The starting design was a 92-residue helical minibinder set against an archaeal Cmr5, the CRISPR type III-B/RAMP module-associated protein.

Target sequence: MQSFSKILLNKQYARIGDGVSNLIYSLALFTATGEVKKTKLPGSILATALKASGLRSRLPSRQDKYGLSDAAEALIGYAWLKGKIEIKDVAISIASLINSKVPLKDNFENLVLGFTLLLKKVVEELSKEVE

Starting binder sequence: NHTEKVKELKKMFEKIEEEVKEAQKDPEATLKELWKLLYKVDALRDMVAEELDKVESEELKKILQKILERLDELAQMVVDLIVKKRKEIAAQ

Co-folded model of the target and the binder:
């Protein structure tokens, strides 16, 4: 397995992870509310989730301020390629955190938590392979 | 000067670390308070990282780097508290 810092900085993994993350988001919204009015996951959710997961310490110091959503997407893309992400299962888990009784804008923290937990699980799963 | 700034950041860090430890012991802490605490940890982390880019002293760099690493741990601890509080609310 590549080092976490190399994974987090890989732009090709980020492009794959952009697609995977948006699909997870769309499925989570559909599962929680029955509707998909937004298909693009806001980068602020992923950036905040990366911060909350503690992964900034895996980035070089000059790079732990920029492109945090891209770094999260890179990790998600890599983990999906390695078979560590079941998209439907992750979407169901995140959907369980969404409050369908409030507008989407009031679910920011719930979505951040969902992606934070995804990132933490991915790190745990990938760390088992390094051992 | 950089020495005084590092002292200021260290004091802010010690206060936030105490707030996290107190939140771990407080069954009355609310989700709103826990999210606010997480944002405070993130904001201080940004300030420490900014100062780390400016200092040239290896001694000051080591201090700031240890604070950064601990702040990342504190963020994860607050996330764990948020998860725990959500489970408690769901069980009511």
């Amino acid at each position: 397995m590549q080092s976490f810092s190399k994974i987090l900085l890989n732009k090709q993994y980020a492009r794959i992870g952009d697609g995977v993350s948006n699909l997870i988001y769309s499925l989570a919204l559909f599962t929680a509310t029955g509707e998909v009015k937004k298909t693009k996951l806001p980068g602020s959710i992923l950036a905040t989730a990366l911060k909350a997961s503690g992964l900034r310490s895996r980035l070089p110091s000059r790079q732990d301020k920029y492109g945090l959503s891209d770094a999260a997407e890179a990790l998600i893309g890599y983990a999906w390629l390695k078979g560590k992400i079941e998209i439907k299962d992750v979407a169901i888990s995140i959907a369980s955190l969404i409050n369908s009784k409030v507008p989407l804008k009031d679910n920011f923290e719930n979505l951040v938590l969902g992606f934070t937990l995804l990132l933490k699980k991915v790190v745990e799963e990938l760390s088992k392979e390094v051992e | 000067n950089h020495t005084e700034k590092v002292k200021e950041l260290k004091k802010m860090f010690e206060k936030i670390e105490e707030e996290v430890k107190e939140a771990q012991k407080d069954p009355e802490a609310t989700l709103k308070e826990l999210w606010k605490l997480l944002y405070k940890v993130d904001a201080l982390r940004d300030m420490v990282a900014e100062e780390l880019d400016k200092v040239e002293s290896e001694e000051l760099k080591k201090i700031l780097q240890k604070i950064l690493e601990r702040l990342d741990e504190l963020a994860q601890m607050v996330v764990d508290l948020i998860v725990k509080k959500r489970k408690e609310i769901a069980a009511q």

All structures and outcomes described here were computed, and none was confirmed by experiment.

The binder lay with helices 2 and 3 against the target. On helix 2, W35 and Y39 met the target helix carrying E109, V112 and L113, while D42, R45, D46 and D53 faced a charged stretch comprising target K51, R56, D64 and K65. On helix 3, D72, Q76 and V79 ran along the target segment from A52 to S57, and I82, V83 and R86 reached a patch around target L97, L113 and L117.

## Variant 1: D46F

The model indicated that D46F greatly weakened the interface. In the starting design, this helix 2 aspartate formed a salt bridge with target R56. With phenylalanine the binder could not be placed reliably, so it is only an inference that a bulky, uncharged ring was a poor replacement for that charge pair.

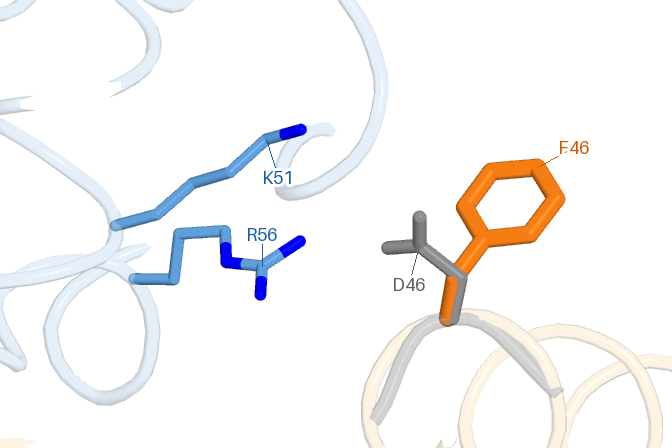
D46F laid onto the earlier design's pose, with the old side chain in gray, the new one in orange and target K51 and R56 in blue. Dashes in these pictures mark polar contacts in a single prediction; only those that persist from model to model count as bonds in the text.

## Variant 2: V79A

V79A behaved in the prediction as a severely compromised binder. The helix 3 valine had rested against target A52 and T116, which alanine scarcely reached. Salt bridges along helix 2 also rearranged, but the simplest reading is that the smaller side chain left a nonpolar contact underfilled.

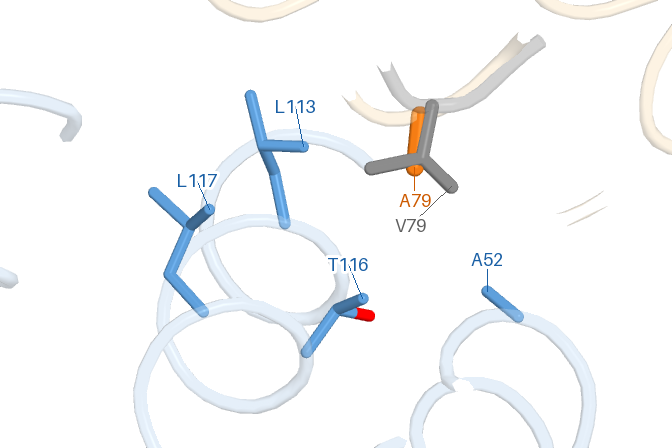
V79A beside target A52, L113, T116 and L117.

## Variant 3: D42Y

The D42Y form was predicted to perform far worse than the starting design. The helix 2 aspartate had lain against target K51, and the tyrosine variant gave no dependable binding geometry. There may have been too little room for an aromatic ring.

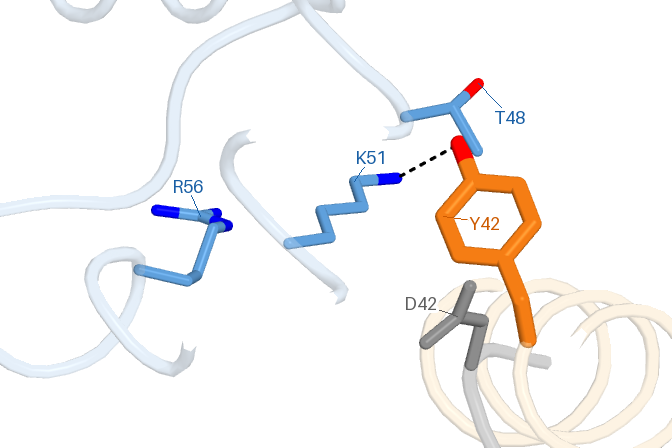
D42Y with target T48, K51 and R56.

## Variant 4: A49V

The A49V mutant was expected to bind less avidly than the starting design. On helix 2, alanine only grazed target D64 and K65, and valine grazed D64 alone. Over on helix 3, D72 lost its hydrogen bond to the target S57 backbone and Q76 left target G54. The local contacts did not explain those distant losses.

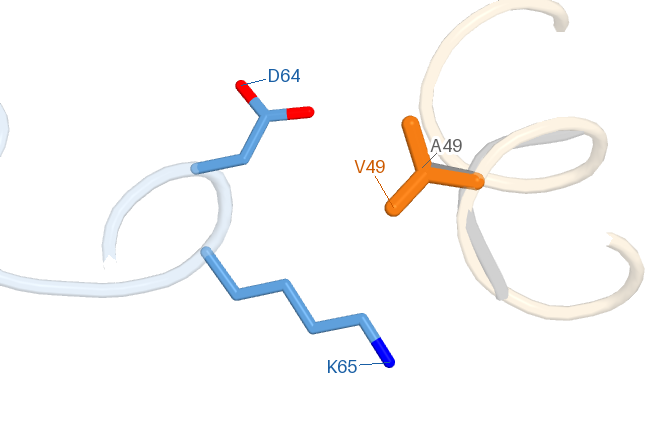
A49V near target D64 and K65.

## Variant 5: W35Y

The computed outcome for W35Y, relative to the starting design, was a large loss. The helix 2 tryptophan had spread across target E109, V112 and L113, whereas tyrosine yielded no trustworthy placement of the binder. Its smaller, more polar ring probably could not cover the same surface.

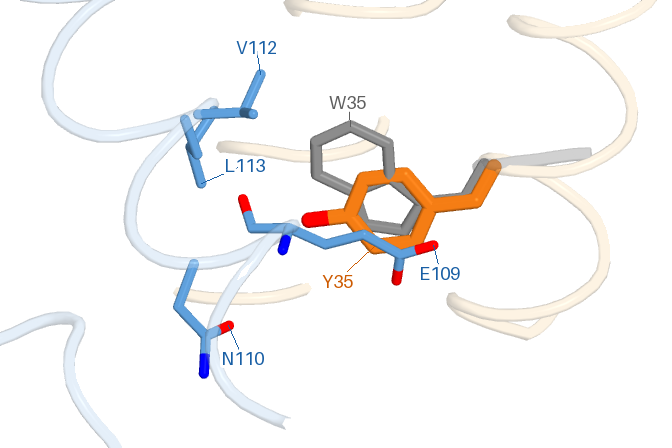
W35Y laid onto the earlier design's pose, with target E109, N110, V112 and L113.

## Variant 6: D42A

According to the model, D42A strengthened the interface. Alanine still lay against target K51, which now formed a salt bridge with binder D46. Binder L38 gained contact with target A52, and binder Q76 moved its hydrogen bond from target K120 to the S53 backbone. Taken with the tyrosine result, this suggested that a small side chain let helix 2 seat better. D42A was carried forward.

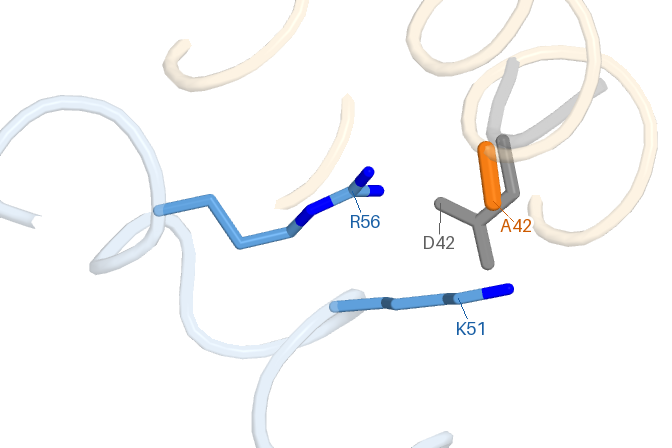
D42A beside target K51 and R56.

## Variant 7: Q76L

Added to the D42A design, Q76L was modelled as a poorer binder. The helix 3 glutamine had touched target S53 and G54 and hydrogen-bonded to the S53 backbone. Leucine lay against target S53 and K120, but its side chain could make no such bond, a likely cost. Binder V79 also came away from target A52.

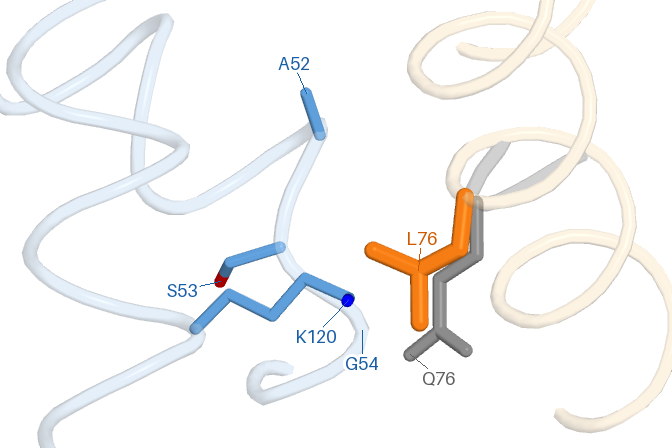
Q76L among target A52, S53, G54 and K120.

## Variant 8: L38F

The L38F form performed better in the prediction than the best design so far. Leucine on helix 2 had contacted target A52, and phenylalanine extended to K51 as well, plausibly covering that helix more fully. Binder Q76 gained hydrogen bonds to target K120 and the A52 backbone, although W35 lost target L113 and D72 lost its hold on target G54 and S57. L38F was kept alongside D42A.

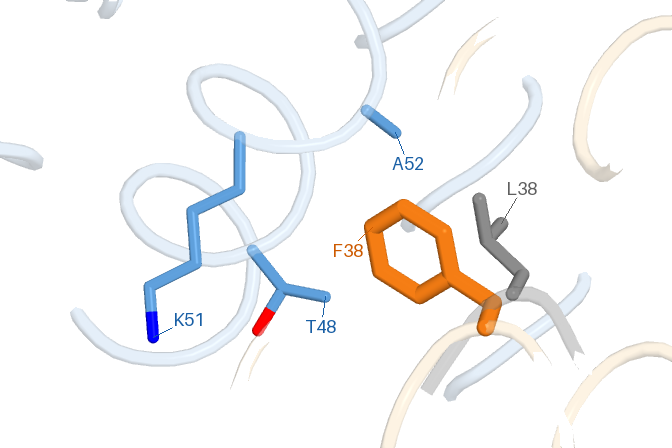
L38F with target T48, K51 and A52.

## Variant 9: Q76L with F38 present

On the L38F/D42A background, the Q76L mutant was expected to bind far less avidly than the best design so far. Glutamine's hydrogen bonds to target K120 and the A52 backbone gave way to simple packing against S53 and G54. Binder F38 gained target T48, while binder D53 lost its salt bridge to K65. Both leucine variants pointed to the value of a polar side chain here.

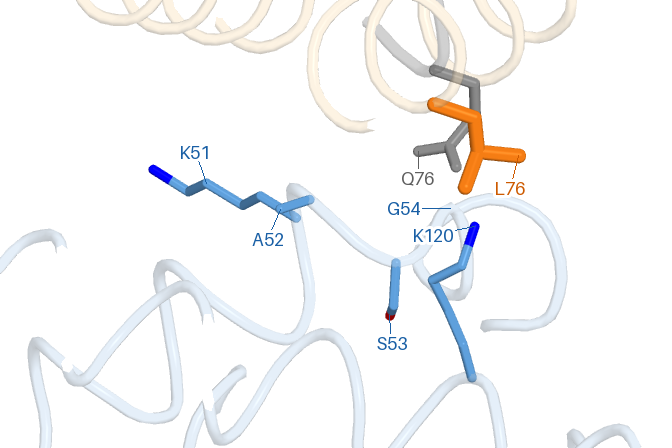
Q76L with target K51, A52, S53, G54 and K120.

## Variant 10: V79Y

For V79Y, the predicted result was a large loss against the best design so far. Valine had sat on target A52, and with tyrosine the model found no convincing arrangement of the complex. Since alanine had also fared badly, the site seemed to need a nonpolar side chain of intermediate size.

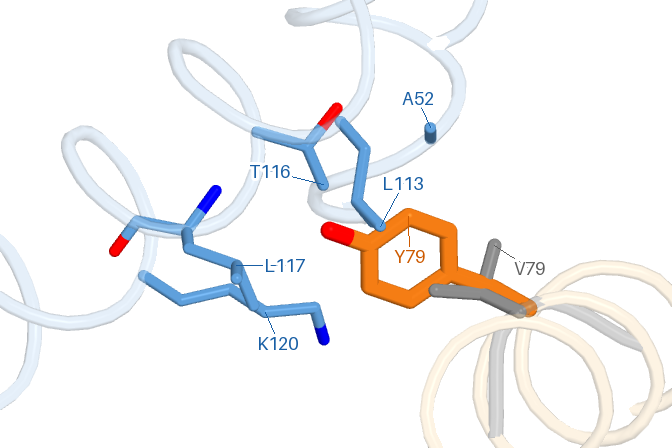
V79Y laid onto the earlier design's pose, with target A52, L113, T116, L117 and K120.

## Variant 11: R45Q

The model gave R45Q a stronger interface. The helix 2 arginine had paired with target D64, but it also held a positive charge close to target R56. Glutamine lay against both R56 and K51 and hydrogen-bonded to the K51 backbone.

The pose shifted, bringing binder W35, F38 and A42 onto target L113, T48 and K51, respectively. F38 left K51, and the salt bridges from binder D46 to R56 and from binder D53 to K65 disappeared. Relief of the repulsion and the new backbone bond probably outweighed those losses. L38F/D42A/R45Q became the best design so far.

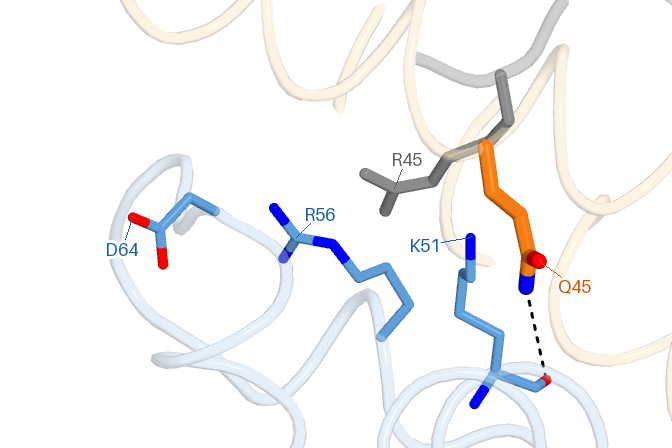
R45Q among target K51, R56 and D64.

## Variant 12: Y39F

Y39F behaved computationally as the equal of the best design so far and was not kept. The helix 2 tyrosine had touched and hydrogen-bonded to target E109, whereas phenylalanine leaned on target F108. Either the hydroxyl contributed little or the new packing compensated for it.

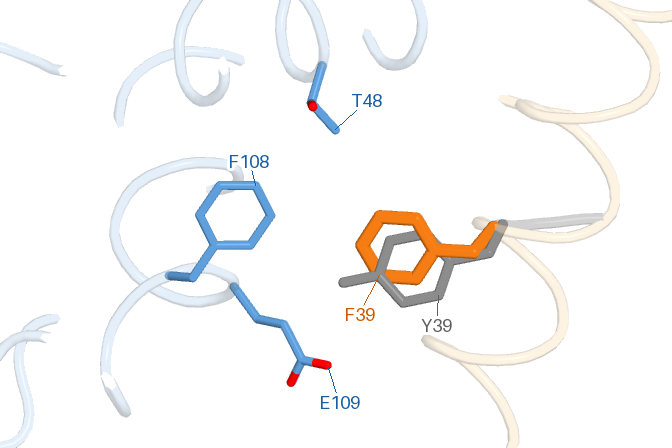
Y39F near target T48, F108 and E109.

## Variant 13: D72Q

The D72Q form was computed to perform worse than the best design so far. By now this helix 3 aspartate hydrogen-bonded to the backbone of target R56 and S57 and to the S57 side chain. Glutamine kept similar packing but bonded to the L55 and R56 backbone instead, suggesting that the short carboxylate suited S57 better. Binder D46 regained its salt bridge to R56, but binder A42, Q45 and Q65 lost contacts.

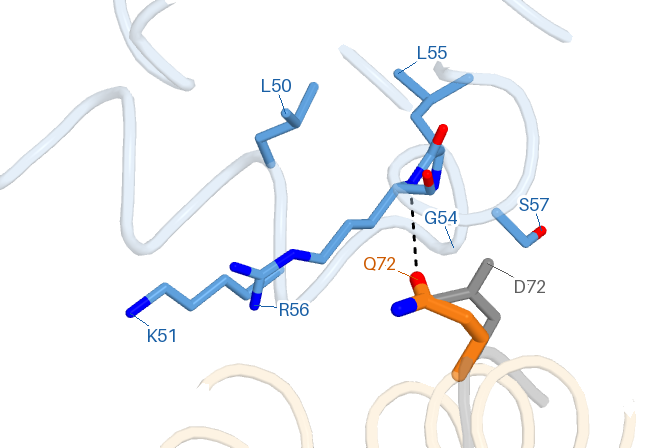
D72Q with target L50, K51, G54, L55, R56 and S57.

## Variant 14: E69M

The E69M mutant was expected to bind much as the best design so far did. Glutamate and methionine alike only brushed target S57 from helix 3, so the position was probably too peripheral for the change in chemistry to matter. Glutamate stayed.

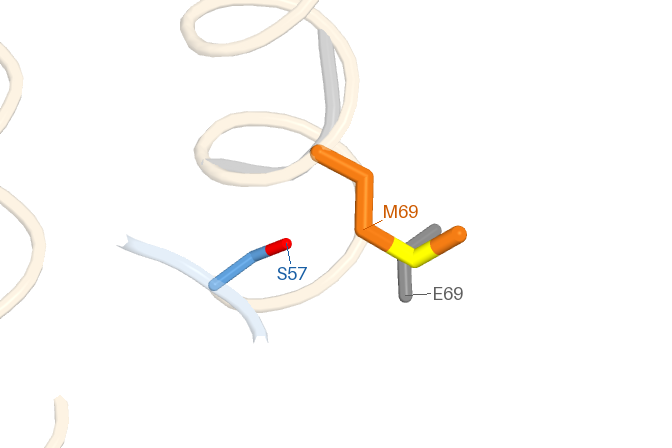
E69M near target S57.

## Variant 15: A75E

The modelled outcome for A75E was a large loss against the best design so far. The helix 3 alanine had nestled against target A52. Glutamate made only glancing contact with A52 and K51, forming no salt bridge with the lysine. Binder E69 gained target S57, but binder A42, Q45 and V79 all lost packing, as though a long, charged side chain could not be accommodated between the helices.

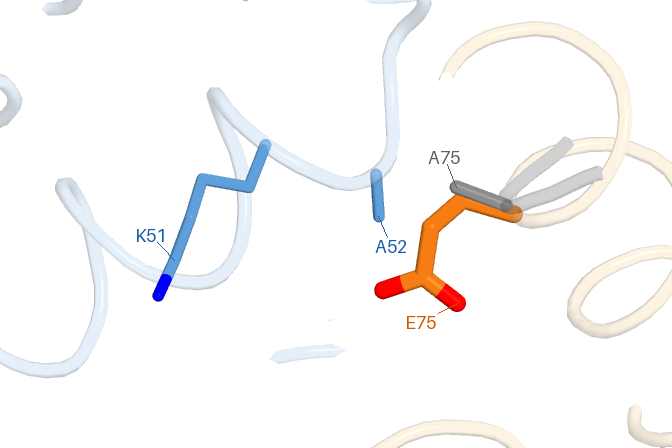
A75E beside target K51 and A52.

## Variant 16: Q65S

In the model, Q65S left the interface about as strong as before. The helix 3 glutamine had hydrogen-bonded to the target S57 backbone, while serine made no consistent contact. That bond appeared dispensable, perhaps because binder D72 also held S57. The substitution was not kept.

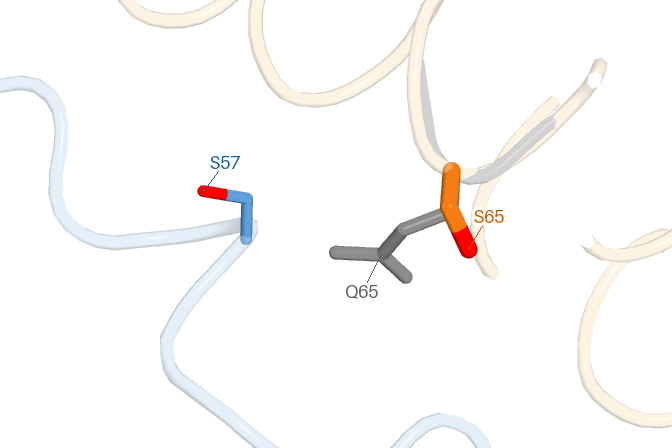
Q65S near target S57.

## Variant 17: Y39R

Y39R came out as a binder of about the same predicted strength as the best design so far. Arginine replaced tyrosine's packing and hydrogen bond to target E109 with a salt bridge to the same residue. As with phenylalanine, a different interaction seemed to serve equally well, and tyrosine stayed.

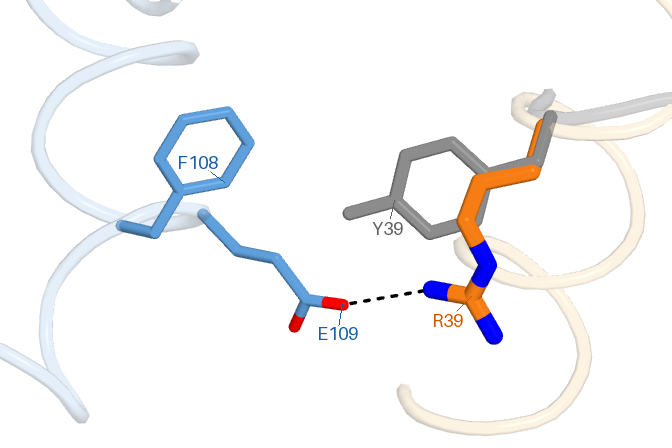
Y39R beside target F108 and E109.

## Variant 18: R86T

The R86T form was predicted to perform on a par with the best design so far. Arginine, late in helix 3, had lain across target L97 and L113 and hydrogen-bonded to N110 and the L97 backbone. Threonine hardly reached L113, although binder I82 gained packing there and may have compensated. R86T was not carried forward.

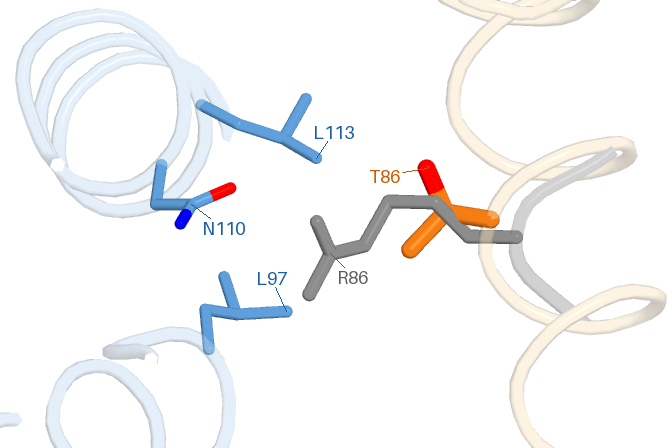
R86T with target L97, N110 and L113.

## The resulting design

The best design overall was L38F/D42A/R45Q. It was predicted to bind far better than the starting design, with a confidently modelled interface.

Final binder sequence: NHTEKVKELKKMFEKIEEEVKEAQKDPEATLKELWKLFYKVAALQDMVAEELDKVESEELKKILQKILERLDELAQMVVDLIVKKRKEIAAQ

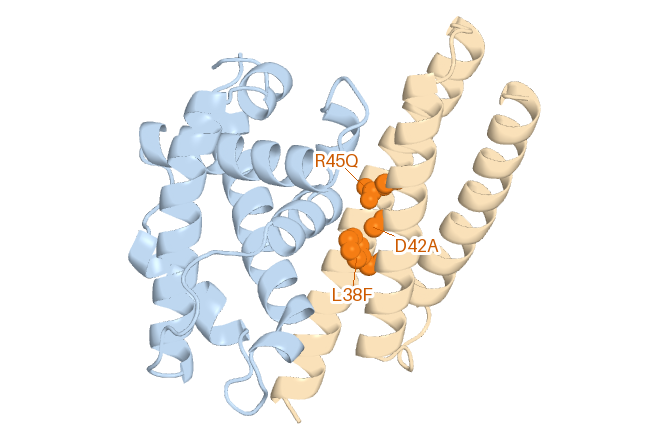
The whole final complex, with the target in pale blue, the binder in pale orange and the side chains that differ from the start as orange spheres.

## What this target wants from a binder

The predictions favor a close fit around target K51 and A52. On binder helix 2, that means phenylalanine at 38, a small alanine at 42 and a neutral hydrogen-bonding glutamine at 45, flanked by tryptophan at 35 over target V112 and L113 and by aspartate at 46 near target K51 and R56. On helix 3, they favor alanine at 75 and valine at 79 against target A52, aspartate at 72 to bond with the target backbone at R56 and S57, and glutamine over leucine at 76. Binder positions 39, 65, 69 and 86 tolerated the substitutions tried, even where hydrogen bonds were lost.

The same predictions argue against aromatic bulk at binder positions 42, 46 and 79, smaller side chains at 35 and 79, valine at 49, glutamate at 75, and a positive charge at 45 beside target R56.